Designing a minibinder against an excisionase-family DNA-binding domain

The target is a DNA-binding domain-containing protein of the excisionase family, from Hyphomicrobiales. Its site combines a helical surface with neighbouring strands and loops, mixing hydrophobic and charged side chains.

Target sequence: MSEVVGSAAGGEKAAYTIPEFGADHGIGRSLVYEEIASGRLKCRKVGRRTIILAKDAAAWRDALPEGRAA

Starting binder, 94 residues: SAFLEFLANELMVMIDDLARELPPAEKILLVLRLRKEFRRLFKRIINGDATERVKRELRRLADYTTRVIRENRVPEADDFIESMGFMVRYLERQ

Folding the sequences together gives this model.
């Protein structure tokens, strides 16, 4: 048995721009900004540009609620 | 507040990117004017001078920008317009 033999499905980018994050996660840019405003999504600055690191994207995905609320 | 400055900067970057999507000359000058007007209004709001007049001016500027984006068939127009709308609404609540 070798899990390593199977390629990782779609290697994740090292970082995303805000439009890329939205496109790759199936949400609009305005919702990305809402997630940043709430503090649920962490972002970083490079000059004037804003990026989202892969590790912060993963943390955000892991924290998403299930699609059916109690 | 630091987040108001972040959002204002994000919108300014989006306006600058818009200039790259428009055909030349007259349209680039239009975008430079939009940048100047948005910056002026953001400065007032960030400094705590968010009067009702300033908020009305911001809404009118956003509506005009929306029209420019649609009339020029800017790529991903709806995403731009929705993002700008969120930022404007956030700024208006200050």
């Amino acid at each position: 048995m070798s899990e390593v033999v199977g390629s990782a499905a779609g290697g994740e980018k090292a970082a995303y721009t805000i439009p890329e994050f939205g496109a790759d996660h199936g949400i609009g840019r305005s919702l990305v900004y809402e997630e940043i405003a709430s503090g649920r999504l962490k972002c970083r600055k490079v000059g004037r540009r804003t990026i989202i690191l892969a590790k912060d994207a993963a943390a955000w995905r892991d924290a998403l609620p299930e699609g059916r609320a109690a | 507040s630091a987040f108001l400055e972040f959002l204002a900067n994000e919108l300014m970057v989006m306006i600058d990117d818009l200039a790259r999507e428009l055909p030349p000359a007259e349209k680039i000058l239009l975008v430079l004017r939009l940048r100047k007007e948005f910056r002026r209004l953001f400065k007032r709001i960030i400094n705590g001078d968010a009067t009702e007049r300033v908020k009305r001016e911001l809404r009118r500027l956003a509506d005009y920008t929306t029209r420019v984006i649609r009339e020029n068939r800017v790529p991903e127009a709806d995403d731009f317009i929705e993002s700008m709308g969120f930022m404007v609404r956030y700024l208006e609540r200050q």

All structures and binding outcomes here are computational predictions, not assay results.

The binder's first helix initially covers target Y33, I36 and A37 and extends to the strand and loop residues C43, K45, R48, R49 and T50. Its fourth helix meets target R29, S30, Y33 and E34. Each mutant is compared with the parent sequence, meaning the best design so far. Replacements are always in the binder, and target residues are marked as such.

Do F3Y, D79Y and E82D favour binding or disfavour it?

Result: They strongly disfavour predicted binding. In the parent, F3 on helix 1 rests against target I36 and A37. On helix 4, D79 forms a salt bridge and hydrogen bond with target R29, while E82 grazes target S30. The mutant has no reliable pose, but losing the charge at 79 is a plausible cost.

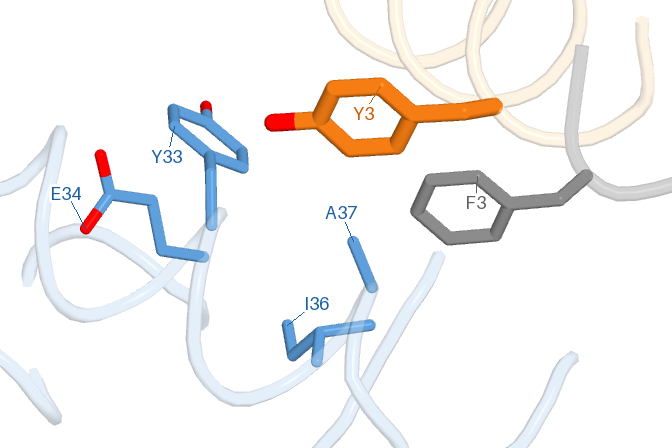
F3Y beside target Y33, E34, I36 and A37, with the old side chain gray, the new one orange and target residues blue. Dashes in these pictures mark polar contacts in a single prediction; a bond that most other predictions lack is treated as absent in the text.

Say whether M14H, D79M and E82Q raise binding.

Result: They don't; they lower predicted binding. Methionine at 79 lies against target P19 and R29 but gives up aspartate's salt bridge and hydrogen bond. H14 on helix 1 and Q82 remain marginal contacts. Binder E10 loses target Y33, which binder L7 and S83 pick up. The added packing apparently cannot repay the polar losses.

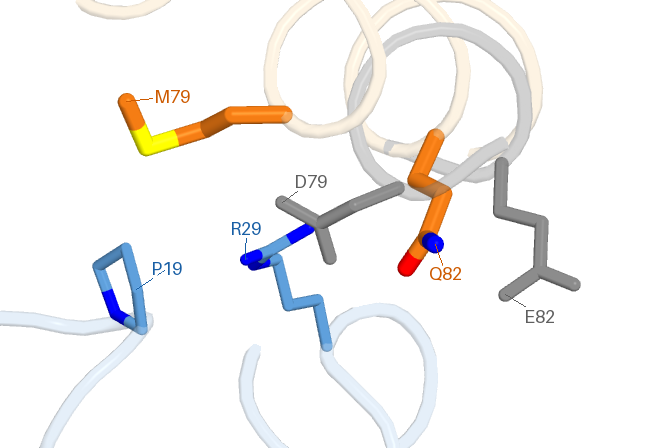
D79M and E82Q near target P19 and R29, with the old binder overlaid on the new pose.

Can I order F3Y, E10D, M14F and M87Y without worrying about losing binding?

Result: No, predicted binding drops. The parent's E10, on helix 1, pairs with target K45 and hydrogen-bonds to target Y33 and T50, partners a shorter aspartate may struggle to reach. M14F and M87Y also add rings near target Y33. With no dependable pose, the cause stays uncertain.

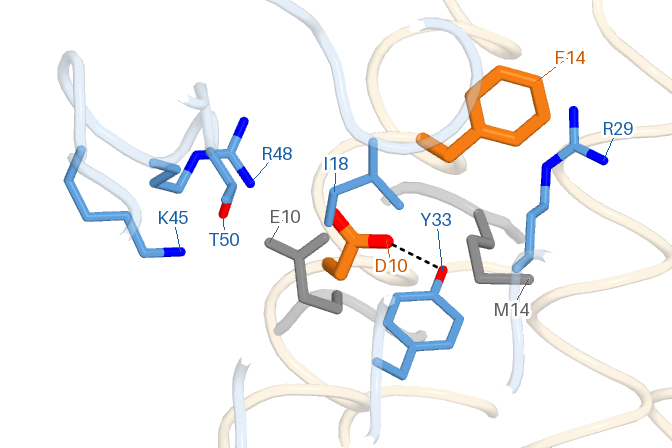
E10D and M14F near target Y33, K45 and T50.

Do F3Y, R20M and E82V favour binding or disfavour it?

Result: They disfavour it in the prediction. Y3 keeps target A37 but loses target I36, and V82 only brushes target S30. R20M, on helix 1, removes a positive charge near target R49, which sounds helpful. However, binder F6 loses target C43, and binder E10 and D79 lose hydrogen bonds to target Y33 and R29, perhaps outweighing any relief.

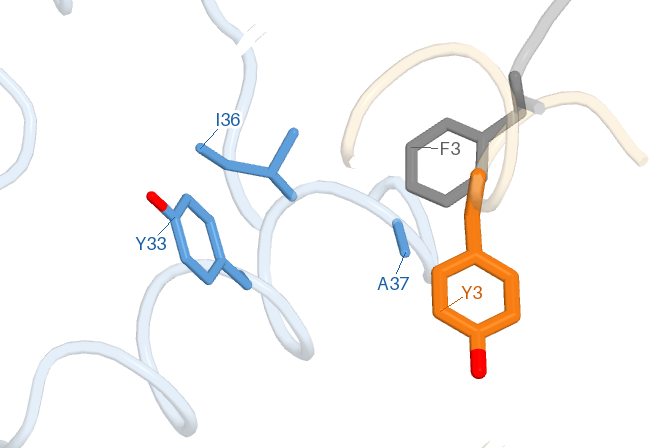
F3Y beside target Y33, I36 and A37.

Say whether F3H, F6H and F86Y raise binding.

Result: They don't; predicted binding falls sharply, and no convincing pose emerges. The parent's F6, on helix 1, nestles among target Y33, I36, C43, K45 and T50, while F86 on helix 4 covers target Y33 and E34. All three replacements make a packing ring more polar, which probably suits these surfaces poorly.

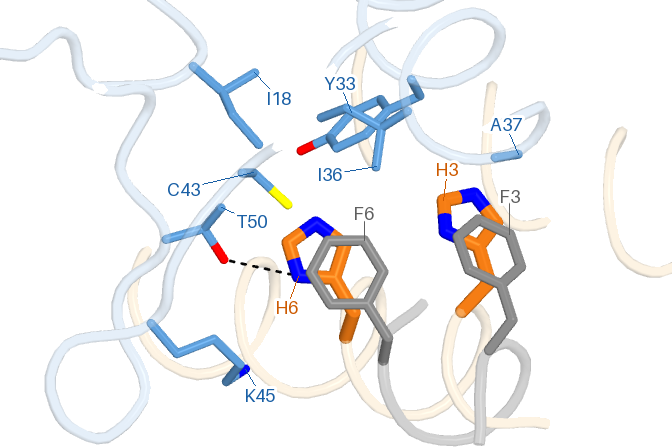
F6H and F3H near target Y33, I36, A37 and C43.

Can I order P24S, E37Q and R39L without worrying about losing binding?

Result: Yes, predicted binding improves, and this mutant becomes the parent sequence. Position 24 is in a loop and 37 and 39 are in helix 2, all without steady target contact before or after. Binder R35 approaches the like-charged target R48, and binder D79 loses its hydrogen bond to the backbone of target R29. These contacts do not explain the gain.

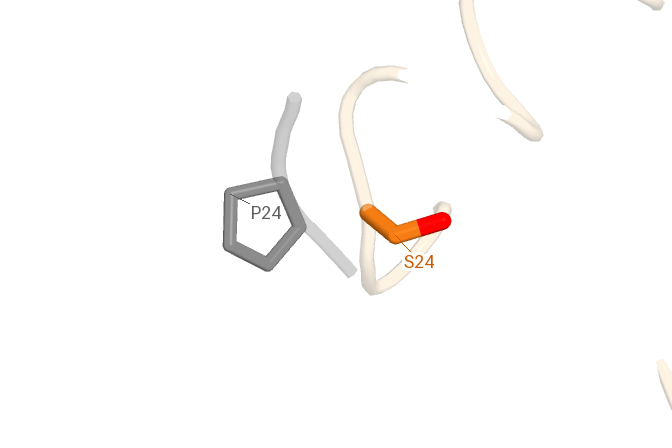
P24S, with no target residue close enough to draw.

Do R20Y, F80Y and F86K favour binding or disfavour it?

Result: They heavily disfavour predicted binding, leaving no trustworthy pose. The parent's F86 lies across target S30, Y33 and E34. Lysine could in principle pair with that glutamate, but it lacks the ring's broad surface. R20Y removes the like charge by target R49, and F80Y, on helix 4 without steady target contact, might disturb the binder's own packing.

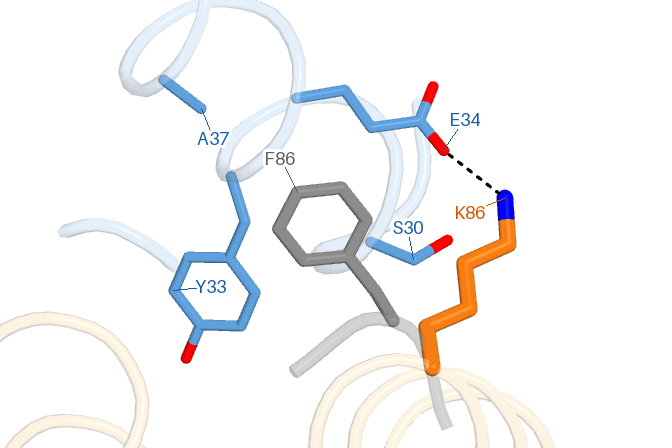
F86K beside target S30, Y33 and E34.

Say whether F6R, M14W and F86H raise binding.

Result: They don't; predicted binding is far lower. F6R puts a positive charge where phenylalanine packs against target I36 and the positive target K45. M14W adds bulk at a glancing contact with target R29 and Y33, and F86H shrinks the ring over target Y33. Any could contribute, since the pose is unresolved.

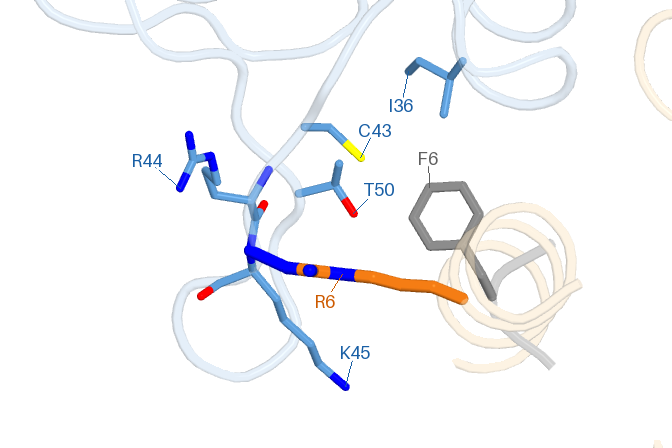
F6R beside target I36, C43, K45 and T50.

Can I order A25P, E52K, V74I and E76N without worrying about losing binding?

Result: Yes, binding is predicted to improve, and all four carry forward. None makes steady target contact: 25 is in helix 2, 52 in helix 3, and 74 and 76 in a loop. Target Y33 gains packing from binder F3 and L7 and a hydrogen bond from binder S83, while losing binder E10. Binder E82 also draws back from target S30. An indirect adjustment of the fit may explain the gain.

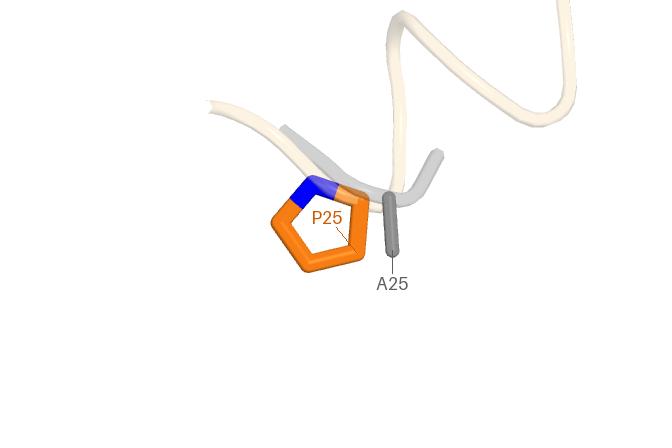
A25P, with the old binder overlaid on the new pose and no target residue close enough to draw.

Do F6L, V13Y and R93Q favour binding or disfavour it?

Result: They disfavour predicted binding by a wide margin. L6 touches target I18, I36 and T50 but loses target Y33, C43 and K45. Y13, on helix 1, meets target R48 and R49 as valine does. Q93, on helix 4, gives up arginine's salt bridge to target E34. Binder E10 loses target K45 and T50, and binder D16 loses target R48. New contacts from binder E10 to target I18 and binder E82 to target S30 seem poor compensation.

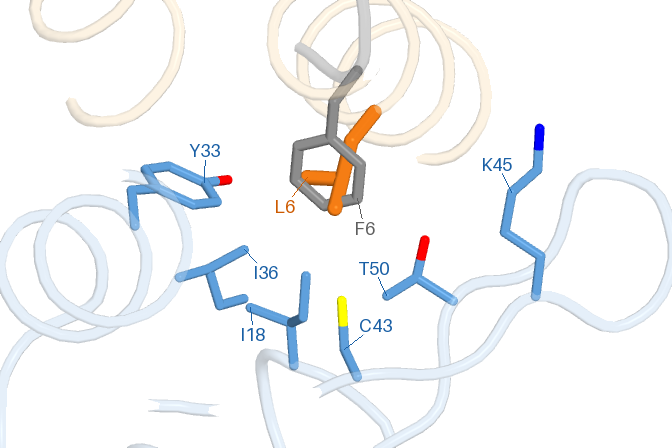
F6L among target I18, Y33, I36, C43, K45 and T50.

Say whether L7K, D79E and E82Y raise binding.

Result: They don't; predicted binding drops steeply, without a credible pose. L7K, on helix 1, makes a hydrophobic contact with target Y33 charged. D79E keeps the charge facing target R29 but lengthens its reach, and E82Y adds bulk nearby. Keeping an acid at 79 does not protect this combination.

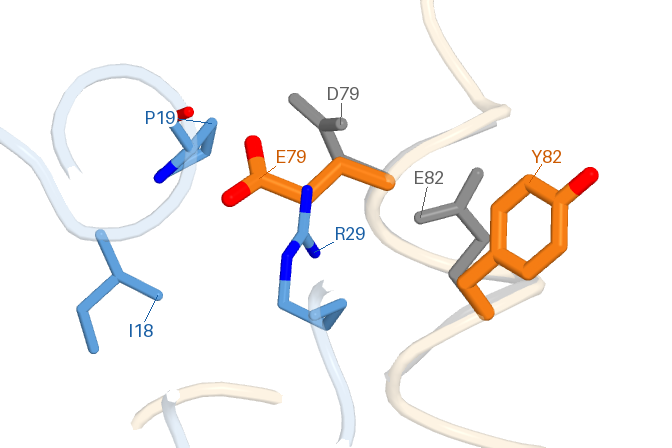
D79E and E82Y near target I18, P19 and R29, with the mutant overlaid on the earlier pose.

Can I order D79Q, E82Q and F86N without worrying about losing binding?

Result: No, expect a large drop. Helix 4 loses the acids near target R29 and the ring covering target S30, Y33 and E34. Neutral amides can hydrogen-bond but supply neither charge pairing nor broad packing, which may be why no reliable pose appears.

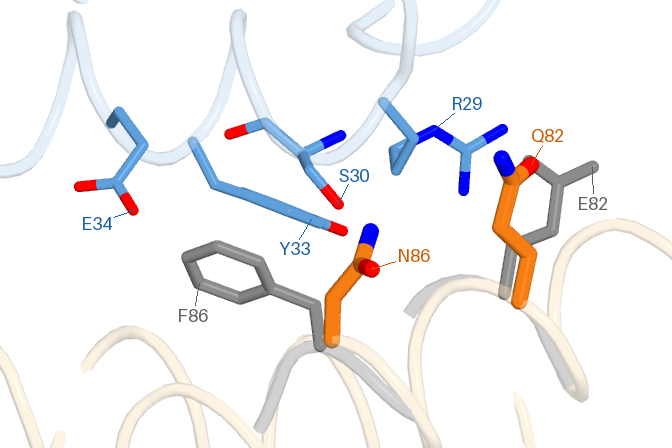
F86N and E82Q near target R29, S30, Y33 and E34, with the mutant overlaid on the earlier pose.

Do S24P, K52E and I74V favour binding or disfavour it?

Result: Neither, it seems; predicted binding is about the same. These restore starting residues at positions without steady target contact, suggesting that the earlier gains do not depend on this trio. The parent sequence keeps S24, K52 and I74.

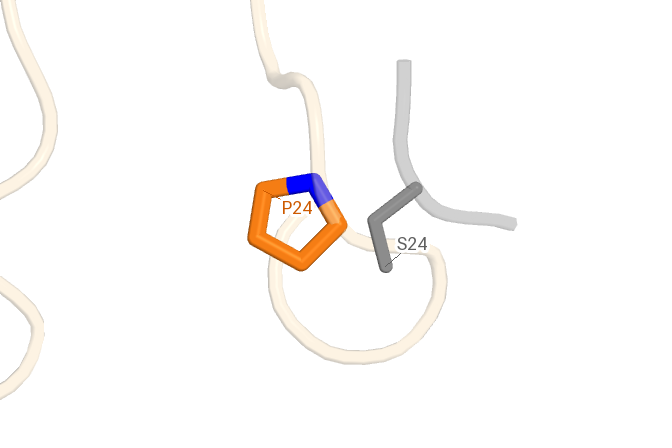
S24P, with no target residue close enough to draw.

Say whether F6I, E10V, D17T and F86W raise binding.

Result: They don't; predicted binding is much weaker and the pose uncertain. E10V and D17T remove helix 1 acids that pair with target K45 and R49. F6I removes the ring against target I36, and F86W enlarges the one over target Y33. Both charge pairing and shape may suffer.

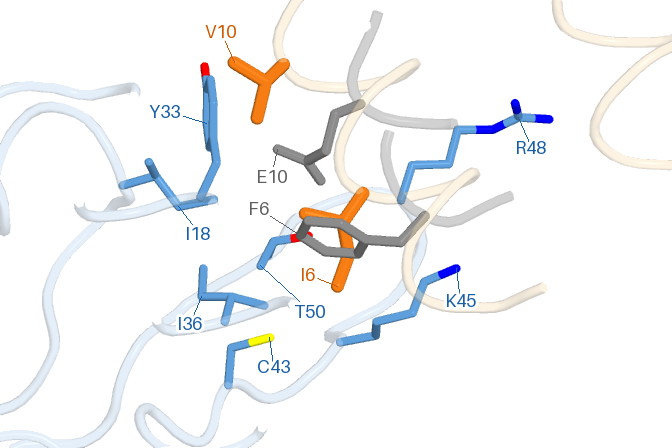
F6I and E10V near target Y33, I36, K45 and T50.

Can I order F3Y, L7R and E10Q without worrying about losing binding?

Result: No, predicted binding falls greatly. The parent's F3 and L7 both press on target Y33, and these replacements add a hydroxyl and a charge there. Glutamine at 10 might still hydrogen-bond to target T50 but cannot form the salt bridge to target K45. No dependable pose confirms these explanations.

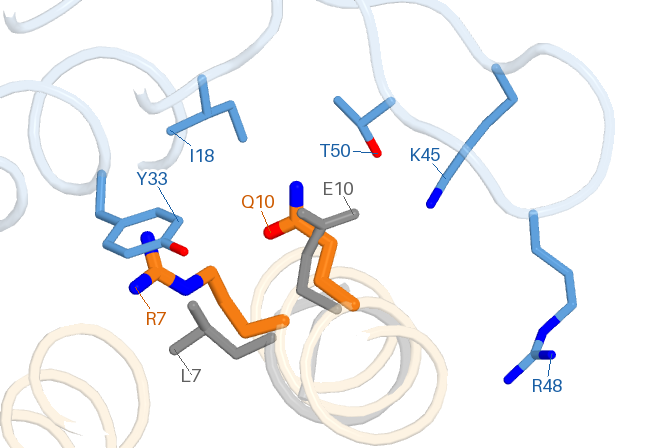
E10Q and L7R near target Y33, K45 and T50, with the mutant overlaid on the earlier pose.

Do F6H, L7F and S83K favour binding or disfavour it?

Result: They markedly disfavour predicted binding, and the placement is unclear. All three parent residues touch target Y33, and S83, on helix 4, hydrogen-bonds to target Y33 and R29. Lysine there could crowd the tyrosine and repel the arginine, while L7F adds bulk and F6H adds polarity.

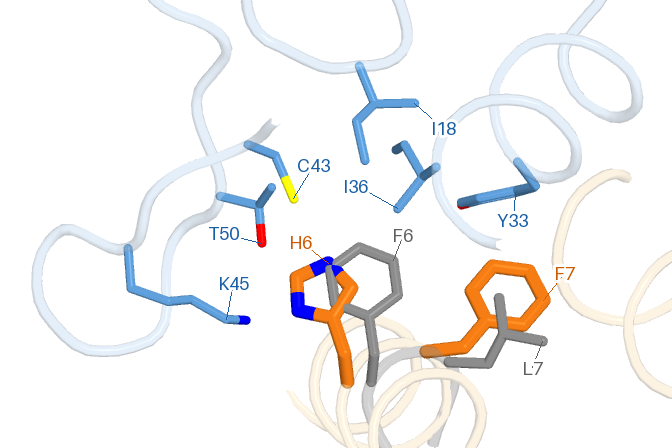
F6H and L7F near target Y33, I36 and K45, with the mutant overlaid on the earlier pose.

Say whether N9Q, F38L and A50I raise binding.

Result: They do in the prediction, and this mutant becomes the parent sequence. Q9, on helix 1, just reaches target K45, where asparagine has no steady contact. Positions 38, in helix 2, and 50, in a loop, stay off the interface, and binder S83 loses its hydrogen bond to target R29. So little contact change leaves the gain unexplained.

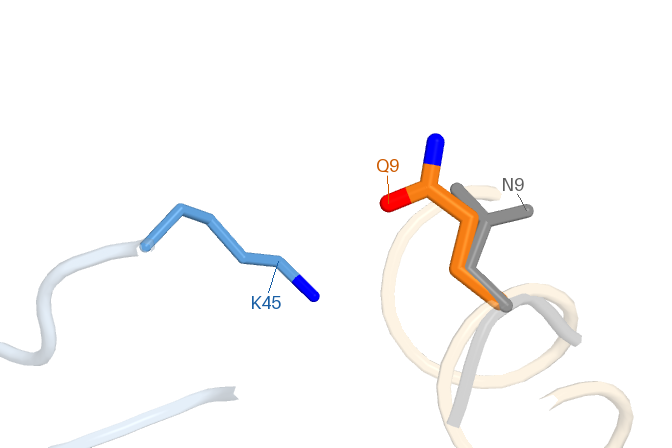
N9Q beside target K45.

Can I order F3K, Q9R and V13A without worrying about losing binding?

Result: No, predicted binding drops substantially, with no convincing pose. F3K removes the ring against target Y33, I36 and A37. Q9R puts a positive charge by target K45, and V13A trims the side chain resting on target R48 and R49. Lost packing and repulsion are both plausible causes.

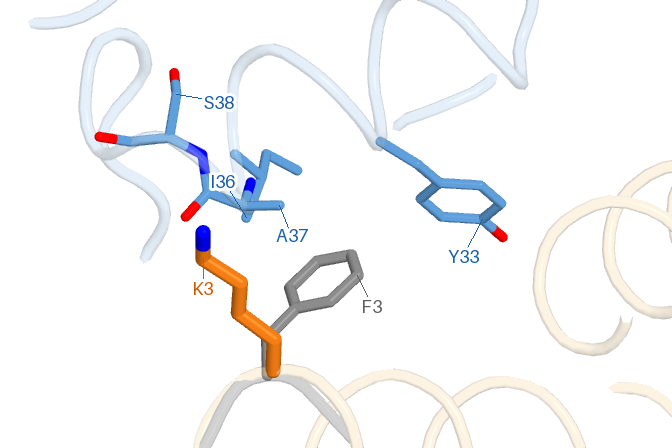
F3K near target Y33, I36 and A37, with the mutant overlaid on the earlier pose.

The best design carries N9Q, P24S, A25P, E37Q, F38L, R39L, A50I, E52K, V74I and E76N. It is predicted to bind far better than the start, with a confidently modelled interface.

Final sequence: SAFLEFLAQELMVMIDDLARELPSPEKILLVLRLRKQLLRLFKRIINGDITKRVKRELRRLADYTTRVIRENRIPNADDFIESMGFMVRYLERQ

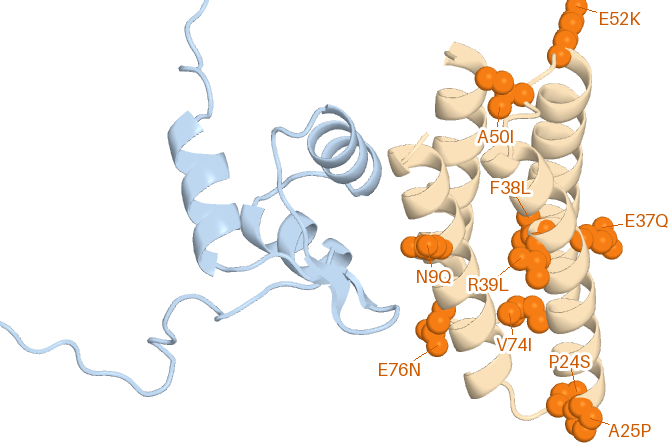
The final complex, with the target pale blue, the binder pale orange and side chains that differ from the start as orange spheres.

The predictions favour hydrophobic packing around target Y33 and I36, supplied by phenylalanines at binder positions 3, 6 and 86 and leucine at 7, with a small hydrogen-bonding serine at 83. They also favour complementary charges around that patch: binder E10 with target K45, binder D16 and D17 with target R48 and R49, binder D79 with target R29, and binder R93 with target E34. Binder V13 supplies compact packing against target R48 and R49, and binder R89 hydrogen-bonds to target S30.

The predictions argue against making the packing residues polar or charged, resizing them, or removing the paired acids. Every mutant changes several positions, so these preferences are inferences from combinations. The predicted gains all come from keeping the main contacts and replacing residues at the edge of the interface or away from it.